User: The target is a four helix bundle protein from Bacillaceae, possibly a single domain of it, with this sequence: MQNKRLYLPDYHNLIVYQKAMDLVDLIKLLKVKLPSKEEQRLWKLVTSIPVRIAYGNSQFYENQKDYSLKMALNSARKVNELLLSISNERAIDQRIFQDLTGITIEICKILSRMINRETK

The starting minibinder has 78 residues: MESMIEQFKEALKEVKSDKDSKNNYRRVFFIAVELLFKLKKRAKKDDDDDDDNFEEREKEVEELLEIMQEEIPDLADD

Co-folded model of the target and the binder:
Amino acid sequence: MQNKRLYLPDYHNLIVYQKAMDLVDLIKLLKVKLPSKEEQRLWKLVTSIPVRIAYGNSQFYENQKDYSLKMALNSARKVNELLLSISNERAIDQRIFQDLTGITIEICKILSRMINRETK
Amino acid sequence: MESMIEQFKEALKEVKSDKDSKNNYRRVFFIAVELLFKLKKRAKKDDDDDDDNFEEREKEVEELLEIMQEEIPDLADD
């Protein structure tokens, strides 16, 4: 197992952050040529997710945390929409596409639960 | 002195000079998060309010994301 826990203040948020980083990894493996604007949009959405998760996790106030997590969730939903659009218009390795959409959906589910679990 | 953007760019130079290429872009994300945490600590000097300070910090988050997105190599890079 790898020991990569240099900066982990809240352990239950780790799972969704790690999945967001796995999504970035898989996006870098996507070997489909995209128009520059579409590539920028996909990259912008994907890279914002882990940053928003980590930054939200550091917030002292719940409304600020929820805002940041909601931004990440919105980005993840848009990534899923963009992936579907790309797959409809371009040839993508189906295994990579399934991995990308699967991870994106998991990120959405976890973020939704974190936001809806509005706590005390 | 230096803005968060300049600090981020300097840290990116250190990452790119490190020949451990399999982790370089993941390190970019860790560095970005650490810089955001440092800014949050420094902004606590006045803590009054969250609303105005929060919007300013959100603008800084967006700026950092744009820099990160422009400085990381092309998605098609090996």
């Amino acid at each position: 197992m790898q020991n990569k826990r240099l900066y982990l203040p809240d352990y239950h948020n780790l799972i969704v952050y790690q999945k967001a980083m796995d999504l970035v990894d898989l996006i870098k493996l996507l070997k489909v040529k995209l128009p520059s604007k579409e590539e920028q949009r996909l990259w912008k959405l994907v890279t914002s997710i882990p940053v928003r998760i980590a930054y939200g996790n550091s917030q002292f106030y719940e409304n600020q945390k929820d805002y940041s997590l909601k931004m990440a969730l919105n980005s993840a939903r848009k990534v899923n929409e963009l992936l579907l659009s790309i797959s409809n218009e371009r040839a993508i390795d189906q295994r990579i596409f399934q991995d990308l959409t699967g991870i994106t959906i998991e990120i959405c589910k976890i973020l939704s639960r974190m936001i809806n679990r509005e706590t005390k | 002195m230096e803005s968060m953007i300049e600090q981020f760019k300097e840290a990116l130079k250190e990452v790119k000079s490190d020949k451990d290429s399999k982790n370089n872009y993941r390190r970019v994300f860790f560095i970005a998060v650490e810089l955001l945490f440092k800014l949050k600590k420094r902004a606590k000097k006045d803590d009054d309010d969250d609303d105005d300070n929060f919007e300013e910090r959100e603008k800084e988050v967006e700026e950092l994301l744009e820099i990160m997105q422009e400085e990381i190599p092309d998605l098609a890079d090996d």

Where do the two meet?

Expert: The binder's second and third helices lie across a mostly helical face of the target. Binder F29 sits among target M21, V24, T47, P50 and V51, while binder L36 and V61 meet target Y55. Binder E58 and E62 form salt bridges with target R52. All structures and binding effects here are computed, and none is measured.

User: What does V61D do to the binder?

Expert: Predicted binding is much weaker. Binder V61 rests against target Y55, and with aspartate there the complex has no reliable placement. The likely cost is burying a charge where a hydrophobic side chain covered the ring.

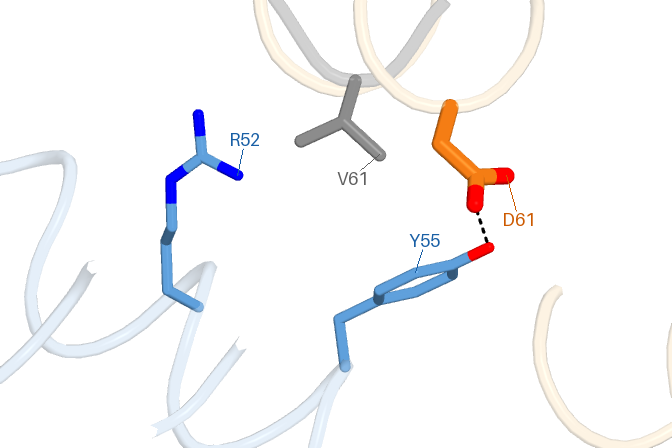
Binder edit V61D near target R52 and Y55, with the old side chain gray, the new one orange and target residues blue. Only one of the repeated predictions is pictured each time, with dashes for its possible hydrogen bonds; the text goes by what most predictions agree on, which may be fewer bonds.

User: And F30W?

Expert: Predicted binding is about the same. Binder F30 has no consistent partner, and tryptophan only grazes target H12, apparently adding little buried surface. Binder D50 gains a hydrogen bond to target Q64, but the starting design remains the baseline.

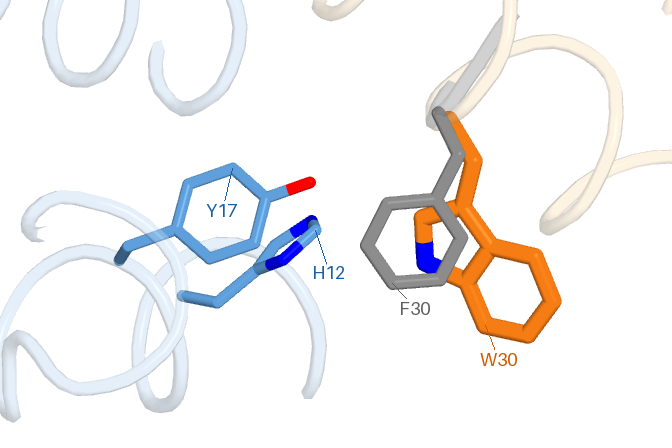
Binder edit F30W beside target H12 and Y17.

User: How does K40L fare?

Expert: It is predicted to strengthen binding. Binder K40 lies against target S58; leucine keeps that contact and reaches target Y55 too. An uncharged, branched side chain plausibly suits this aromatic neighborhood better. Binder D49 also gains a hydrogen bond to target Q64. This mutant becomes the baseline.

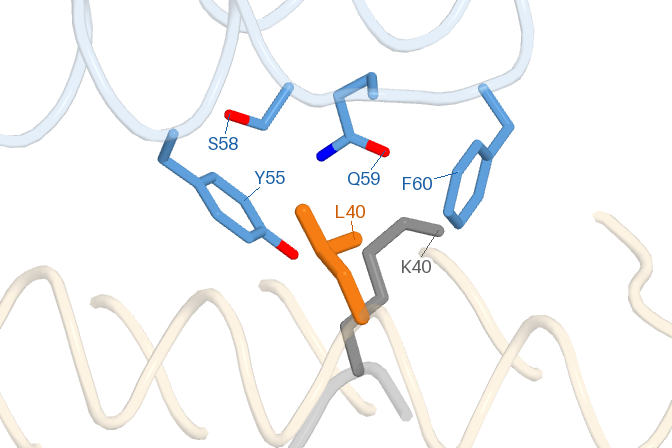
Binder edit K40L with target Y55, S58, Q59 and F60.

User: What about F54Y/L65N?

Expert: The pair is predicted to weaken binding. At binder position 54, tyrosine keeps target Q64 but loses Y67. At 65, asparagine keeps target S48 but loses V51, and binder M68 comes away from target T47 and V51. A polar amide probably covers this patch poorly, though either edit could be responsible. Neither is kept.

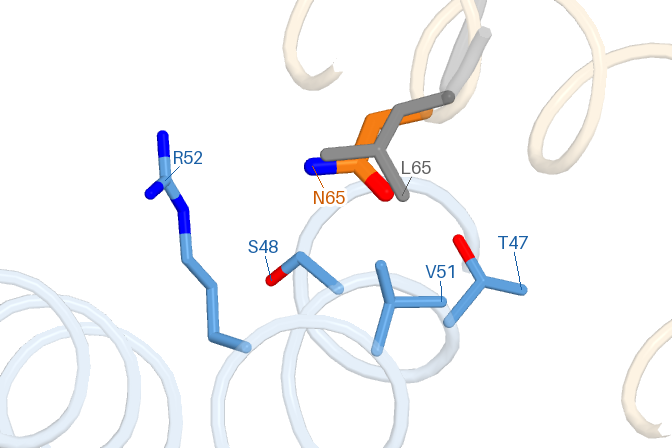
Binder edit L65N with target T47, S48, V51 and R52.

User: What happens with E34Q/Q69K?

Expert: Predicted binding is far weaker, and the binder's position becomes uncertain. In the baseline, binder E34 has no regular target contact, whereas binder Q69 hydrogen-bonds with target W43, K44 and T47, partly through backbone atoms. A lysine beside target K44 could be repelled, but the pairing leaves the cause open.

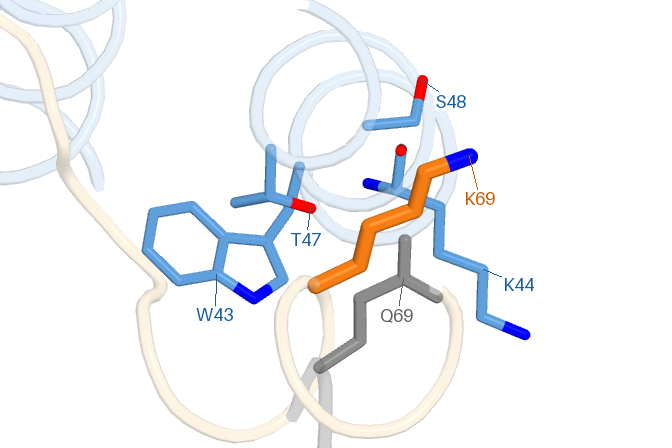
Binder edit Q69K, laid onto the earlier design's pose, with target W43, K44, T47 and S48.

User: Does F37I change anything?

Expert: It leaves predicted binding essentially level. Binder F37 touches target A54 and S58, while isoleucine touches target Y11, A54 and Y55. Nearby, binder V33 trades target A54 for Y17, and binder F29 loses target V51. Gains and losses seem to cancel, and the baseline keeps phenylalanine.

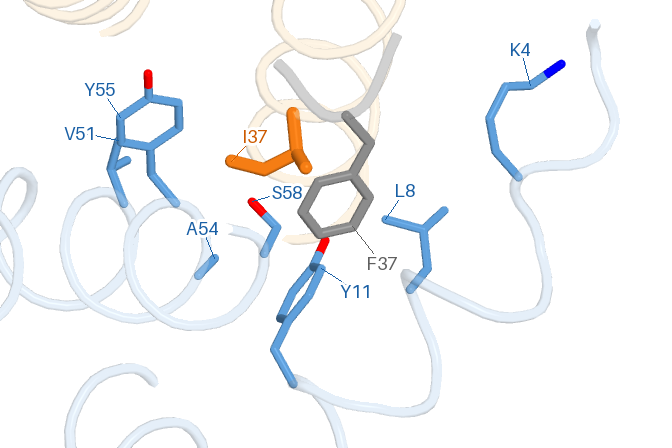
Binder edit F37I with target residues including Y11, A54, Y55 and S58.

User: What does V61W give?

Expert: Much weaker predicted binding. The contact between binder V61 and target Y55 gives way to a complex with no dependable arrangement. Tryptophan is hydrophobic but probably too bulky. Taken with V61D, this suggests that the position needs a side chain both compact and nonpolar.

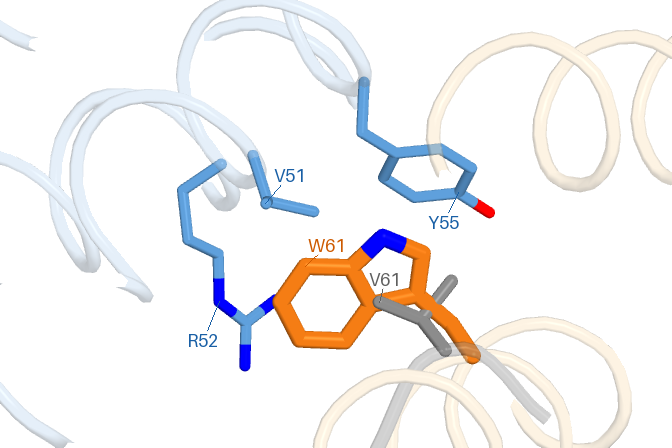
Binder edit V61W with target V51, R52 and Y55.

User: How about F29A/L65D?

Expert: Together they are predicted to weaken binding sharply, and no trustworthy pose emerges. Alanine removes the binder ring that fills the hollow around target M21, V24 and P50. Aspartate puts a charge where binder L65 covered target S48 and V51. Both could plausibly hurt, and this mutant cannot separate them.

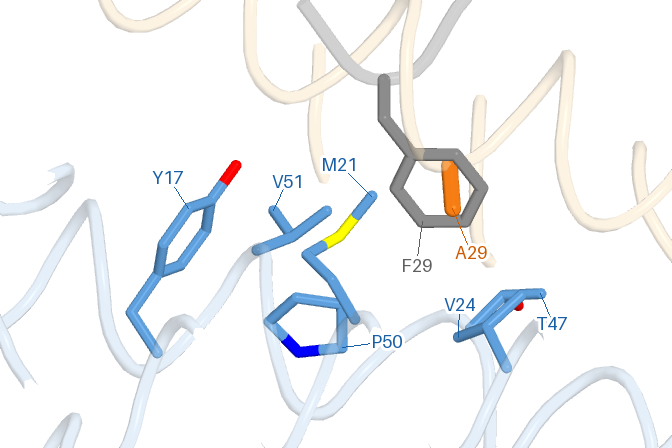
Binder edit F29A with target Y17, M21, V24, T47, P50 and V51.

User: And Y25L/L40F?

Expert: Predicted binding hardly moves. Binder L25 still meets target V24 and K28 but lacks tyrosine's hydrogen bond to target D25. At binder position 40, phenylalanine exchanges target Y55 and S58 for Q59 and F60. Both positions may accept other hydrophobic shapes, or one edit may offset the other. The baseline stays as it is.

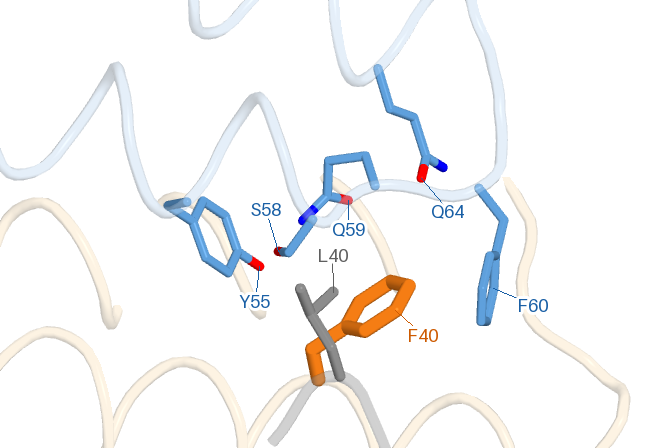
Binder edit L40F with target Y55, S58, Q59, F60 and Q64.

User: What is the effect of E62R?

Expert: It is predicted to weaken binding greatly. Binder E62 forms a salt bridge with target R52, and the arginine mutant has no convincing docked position. Reversing the charge presumably turns that attraction into repulsion.

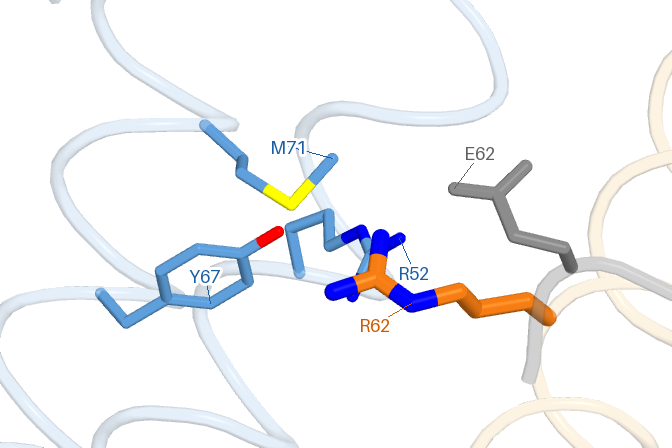
Binder edit E62R, laid onto the earlier design's pose, with target R52, Y67 and M71.

User: Where does R57K come out?

Expert: Predicted binding is weaker. Binder R57 hydrogen-bonds to target Q64, whereas lysine merely brushes target Y55. Binder K44 also loses target F60. Since the charge is unchanged, arginine's reach and its broad hydrogen-bonding tip are probably what matter.

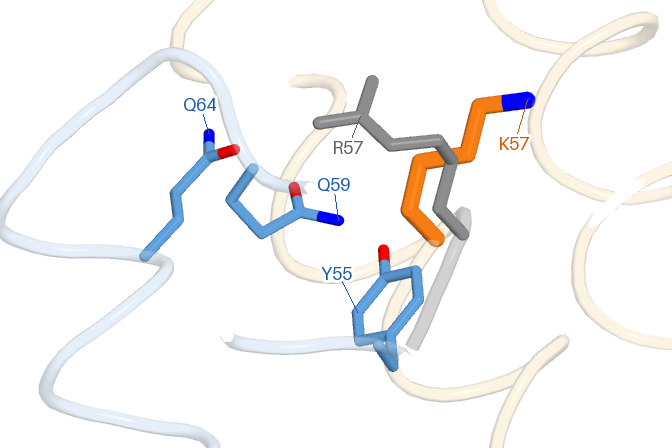
Binder edit R57K with target Y55, Q59 and Q64.

User: What about M68K?

Expert: Predicted binding becomes much weaker. Binder M68 lies against target T47 and V51, and with lysine the binder cannot be placed with confidence. Both side chains are long and flexible, but lysine ends in a charge that this largely nonpolar patch likely cannot accommodate.

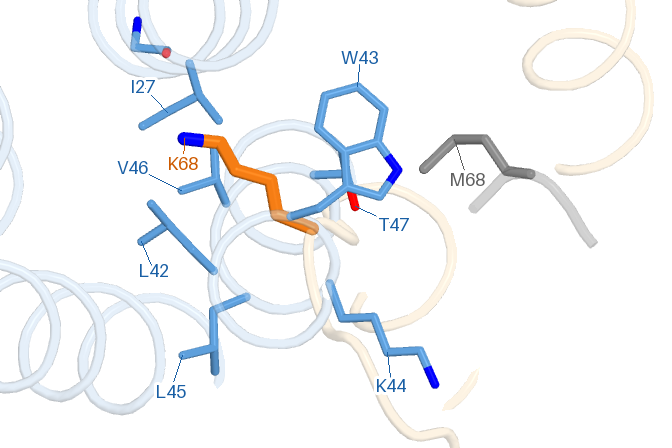
Binder edit M68K, laid onto the earlier design's pose, with target residues including W43, K44 and T47.

User: And R57Q?

Expert: This edit is predicted to weaken binding. Glutamine hydrogen-bonds to target Y55 in place of arginine's bond to target Q64, and binder D49 loses its bond to Q64 as well. Neither lysine nor glutamine holds Q64, which supports the idea that arginine's length and geometry count.

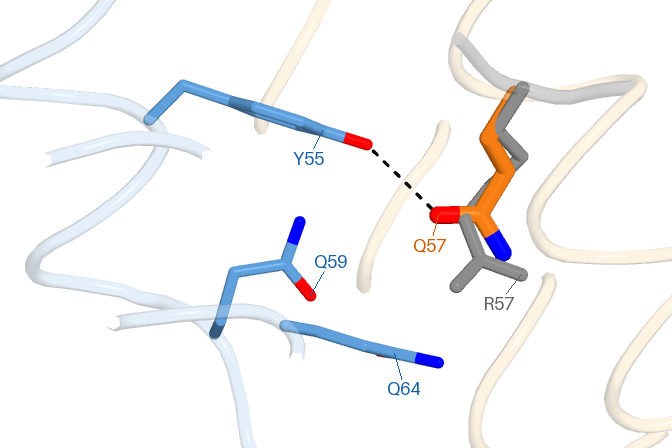
Binder edit R57Q with target Y55, Q59 and Q64.

User: How does L36K do?

Expert: Its predicted binding is far weaker. Binder L36 sits against target Y55, and the lysine mutant yields no credible binding geometry. The edit probably buries a charge, and does so near the positive target R52. Leucine stays.

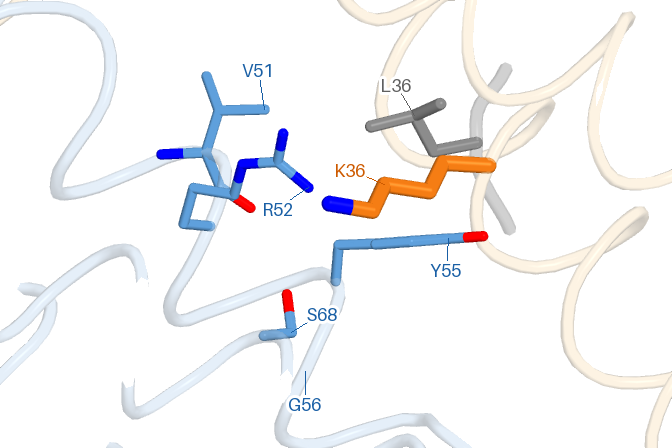
Binder edit L36K, laid onto the earlier design's pose, with target residues including V51, R52 and Y55.

User: What does K44V do on the binder?

Expert: Predicted binding is roughly unchanged. Lysine and valine both touch target F60, so nonpolar contact seems to be enough here. Binder D49 loses its hydrogen bond to target Q64 at no evident cost, suggesting that this bond matters little. The edit is not carried forward.

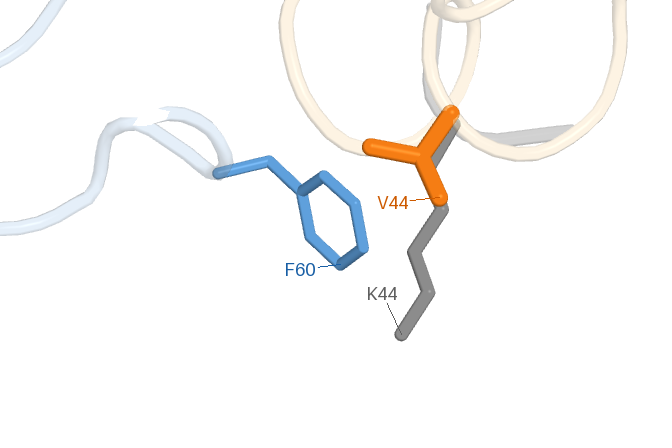
Binder edit K44V beside target F60.

User: What follows from F29S?

Expert: Much weaker predicted binding. Serine keeps target M21 but gives up the ring's contacts with target V24, T47, P50 and V51. Binder Y25 also shifts from target V24 toward W43. This single edit points to F29 as an anchor, and suggests that shrinking it could account for much of the F29A/L65D result.

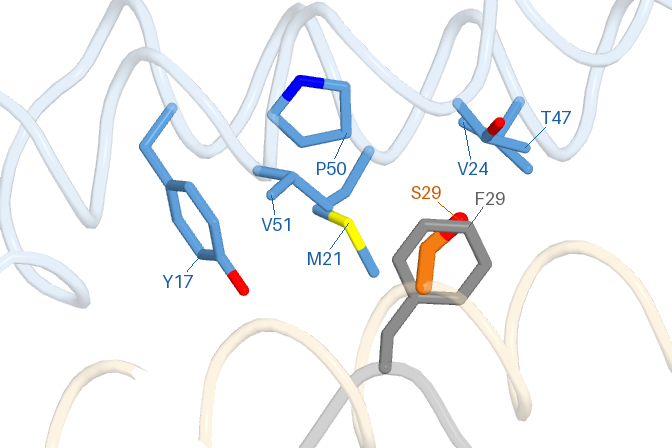
Binder edit F29S with target Y17, M21, V24, T47, P50 and V51.

User: And E66D?

Expert: Predicted binding is stronger, and this mutant becomes the baseline, keeping K40L. The contacts do not explain why. Neither glutamate nor aspartate has a persistent target partner here, and binder Q69 actually loses hydrogen bonds to target T47 and the backbone of target K44.

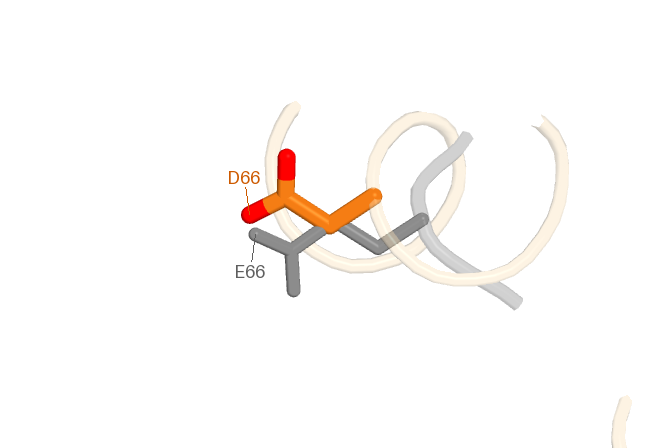
Binder edit E66D, with no target residue close enough to be drawn.

User: What about V33I/D49L?

Expert: The pair is predicted to strengthen binding, and both edits join the baseline. Binder V33 touches only target A54, while isoleucine also reaches target Y11, Y17 and V51. In the binder's loop, D49 had no stable contact; leucine settles against target F60 and Y61, with a backbone hydrogen bond to target Q64. Binder F30, F37 and D51 gain target H12, Y11 and N63, respectively. Both edits plausibly bury more hydrophobic surface, but their shares cannot be told apart.

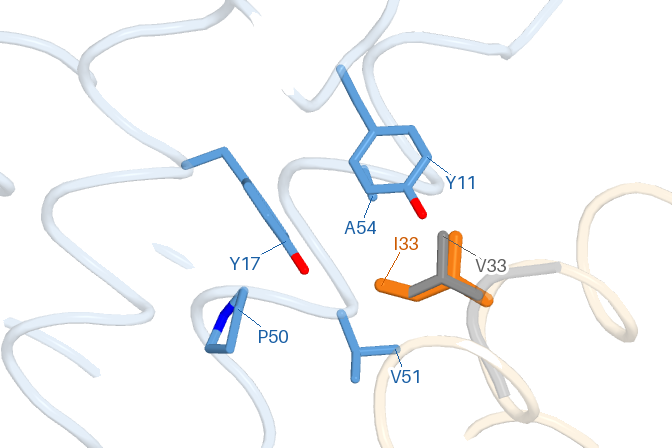
Binder edit V33I with target Y11, Y17, P50, V51 and A54.

User: Which design is best overall?

Expert: The one carrying V33I/K40L/D49L/E66D. Its predicted binding is much stronger than the starting design's, and its interface is modelled with confidence. Binder D66 now forms a salt bridge with target K44, although that was absent when the edit first appeared.

Its sequence is: MESMIEQFKEALKEVKSDKDSKNNYRRVFFIAIELLFKLLKRAKKDDDLDDDNFEEREKEVEELLDIMQEEIPDLADD

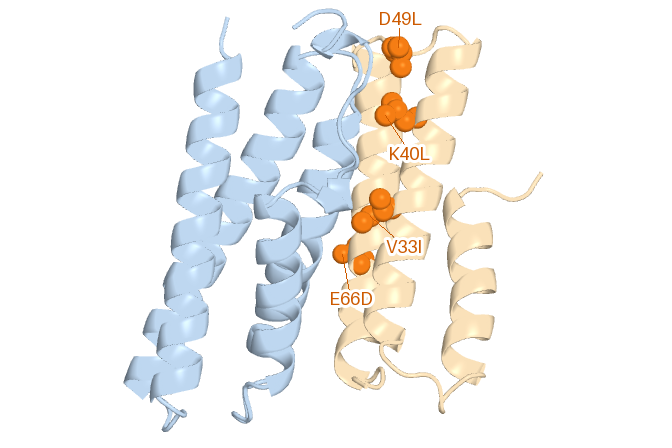
The whole final complex, with the target pale blue, the binder pale orange and side chains that differ from the start as orange spheres.

User: So what does this target want from a binder?

Expert: The predictions favor a closely fitted hydrophobic center. Binder position 29 suits a large ring in the hollow formed by target M21, V24, T47, P50 and V51. Target Y55 is well served by leucine at binder 36 and a compact valine at 61. Methionine at binder 68 covers target T47 and V51, as does leucine at 65, though the evidence for 65 comes only from paired edits.

Around that center, they favor leucine over lysine at binder 40 and, as a pair, isoleucine at 33 and leucine at 49, which reach the target's aromatic residues. The preferred polar partners are glutamate at binder 62 for target R52 and arginine at 57 for target Q64. Aspartate at 66 is favored for unclear reasons, while binder 30, 37 and 44 tolerate the substitutions tried.

The predictions argue against charges at binder 36, 61 or 68, a bulky ring at 61, a small side chain at 29, and a positive charge facing target R52.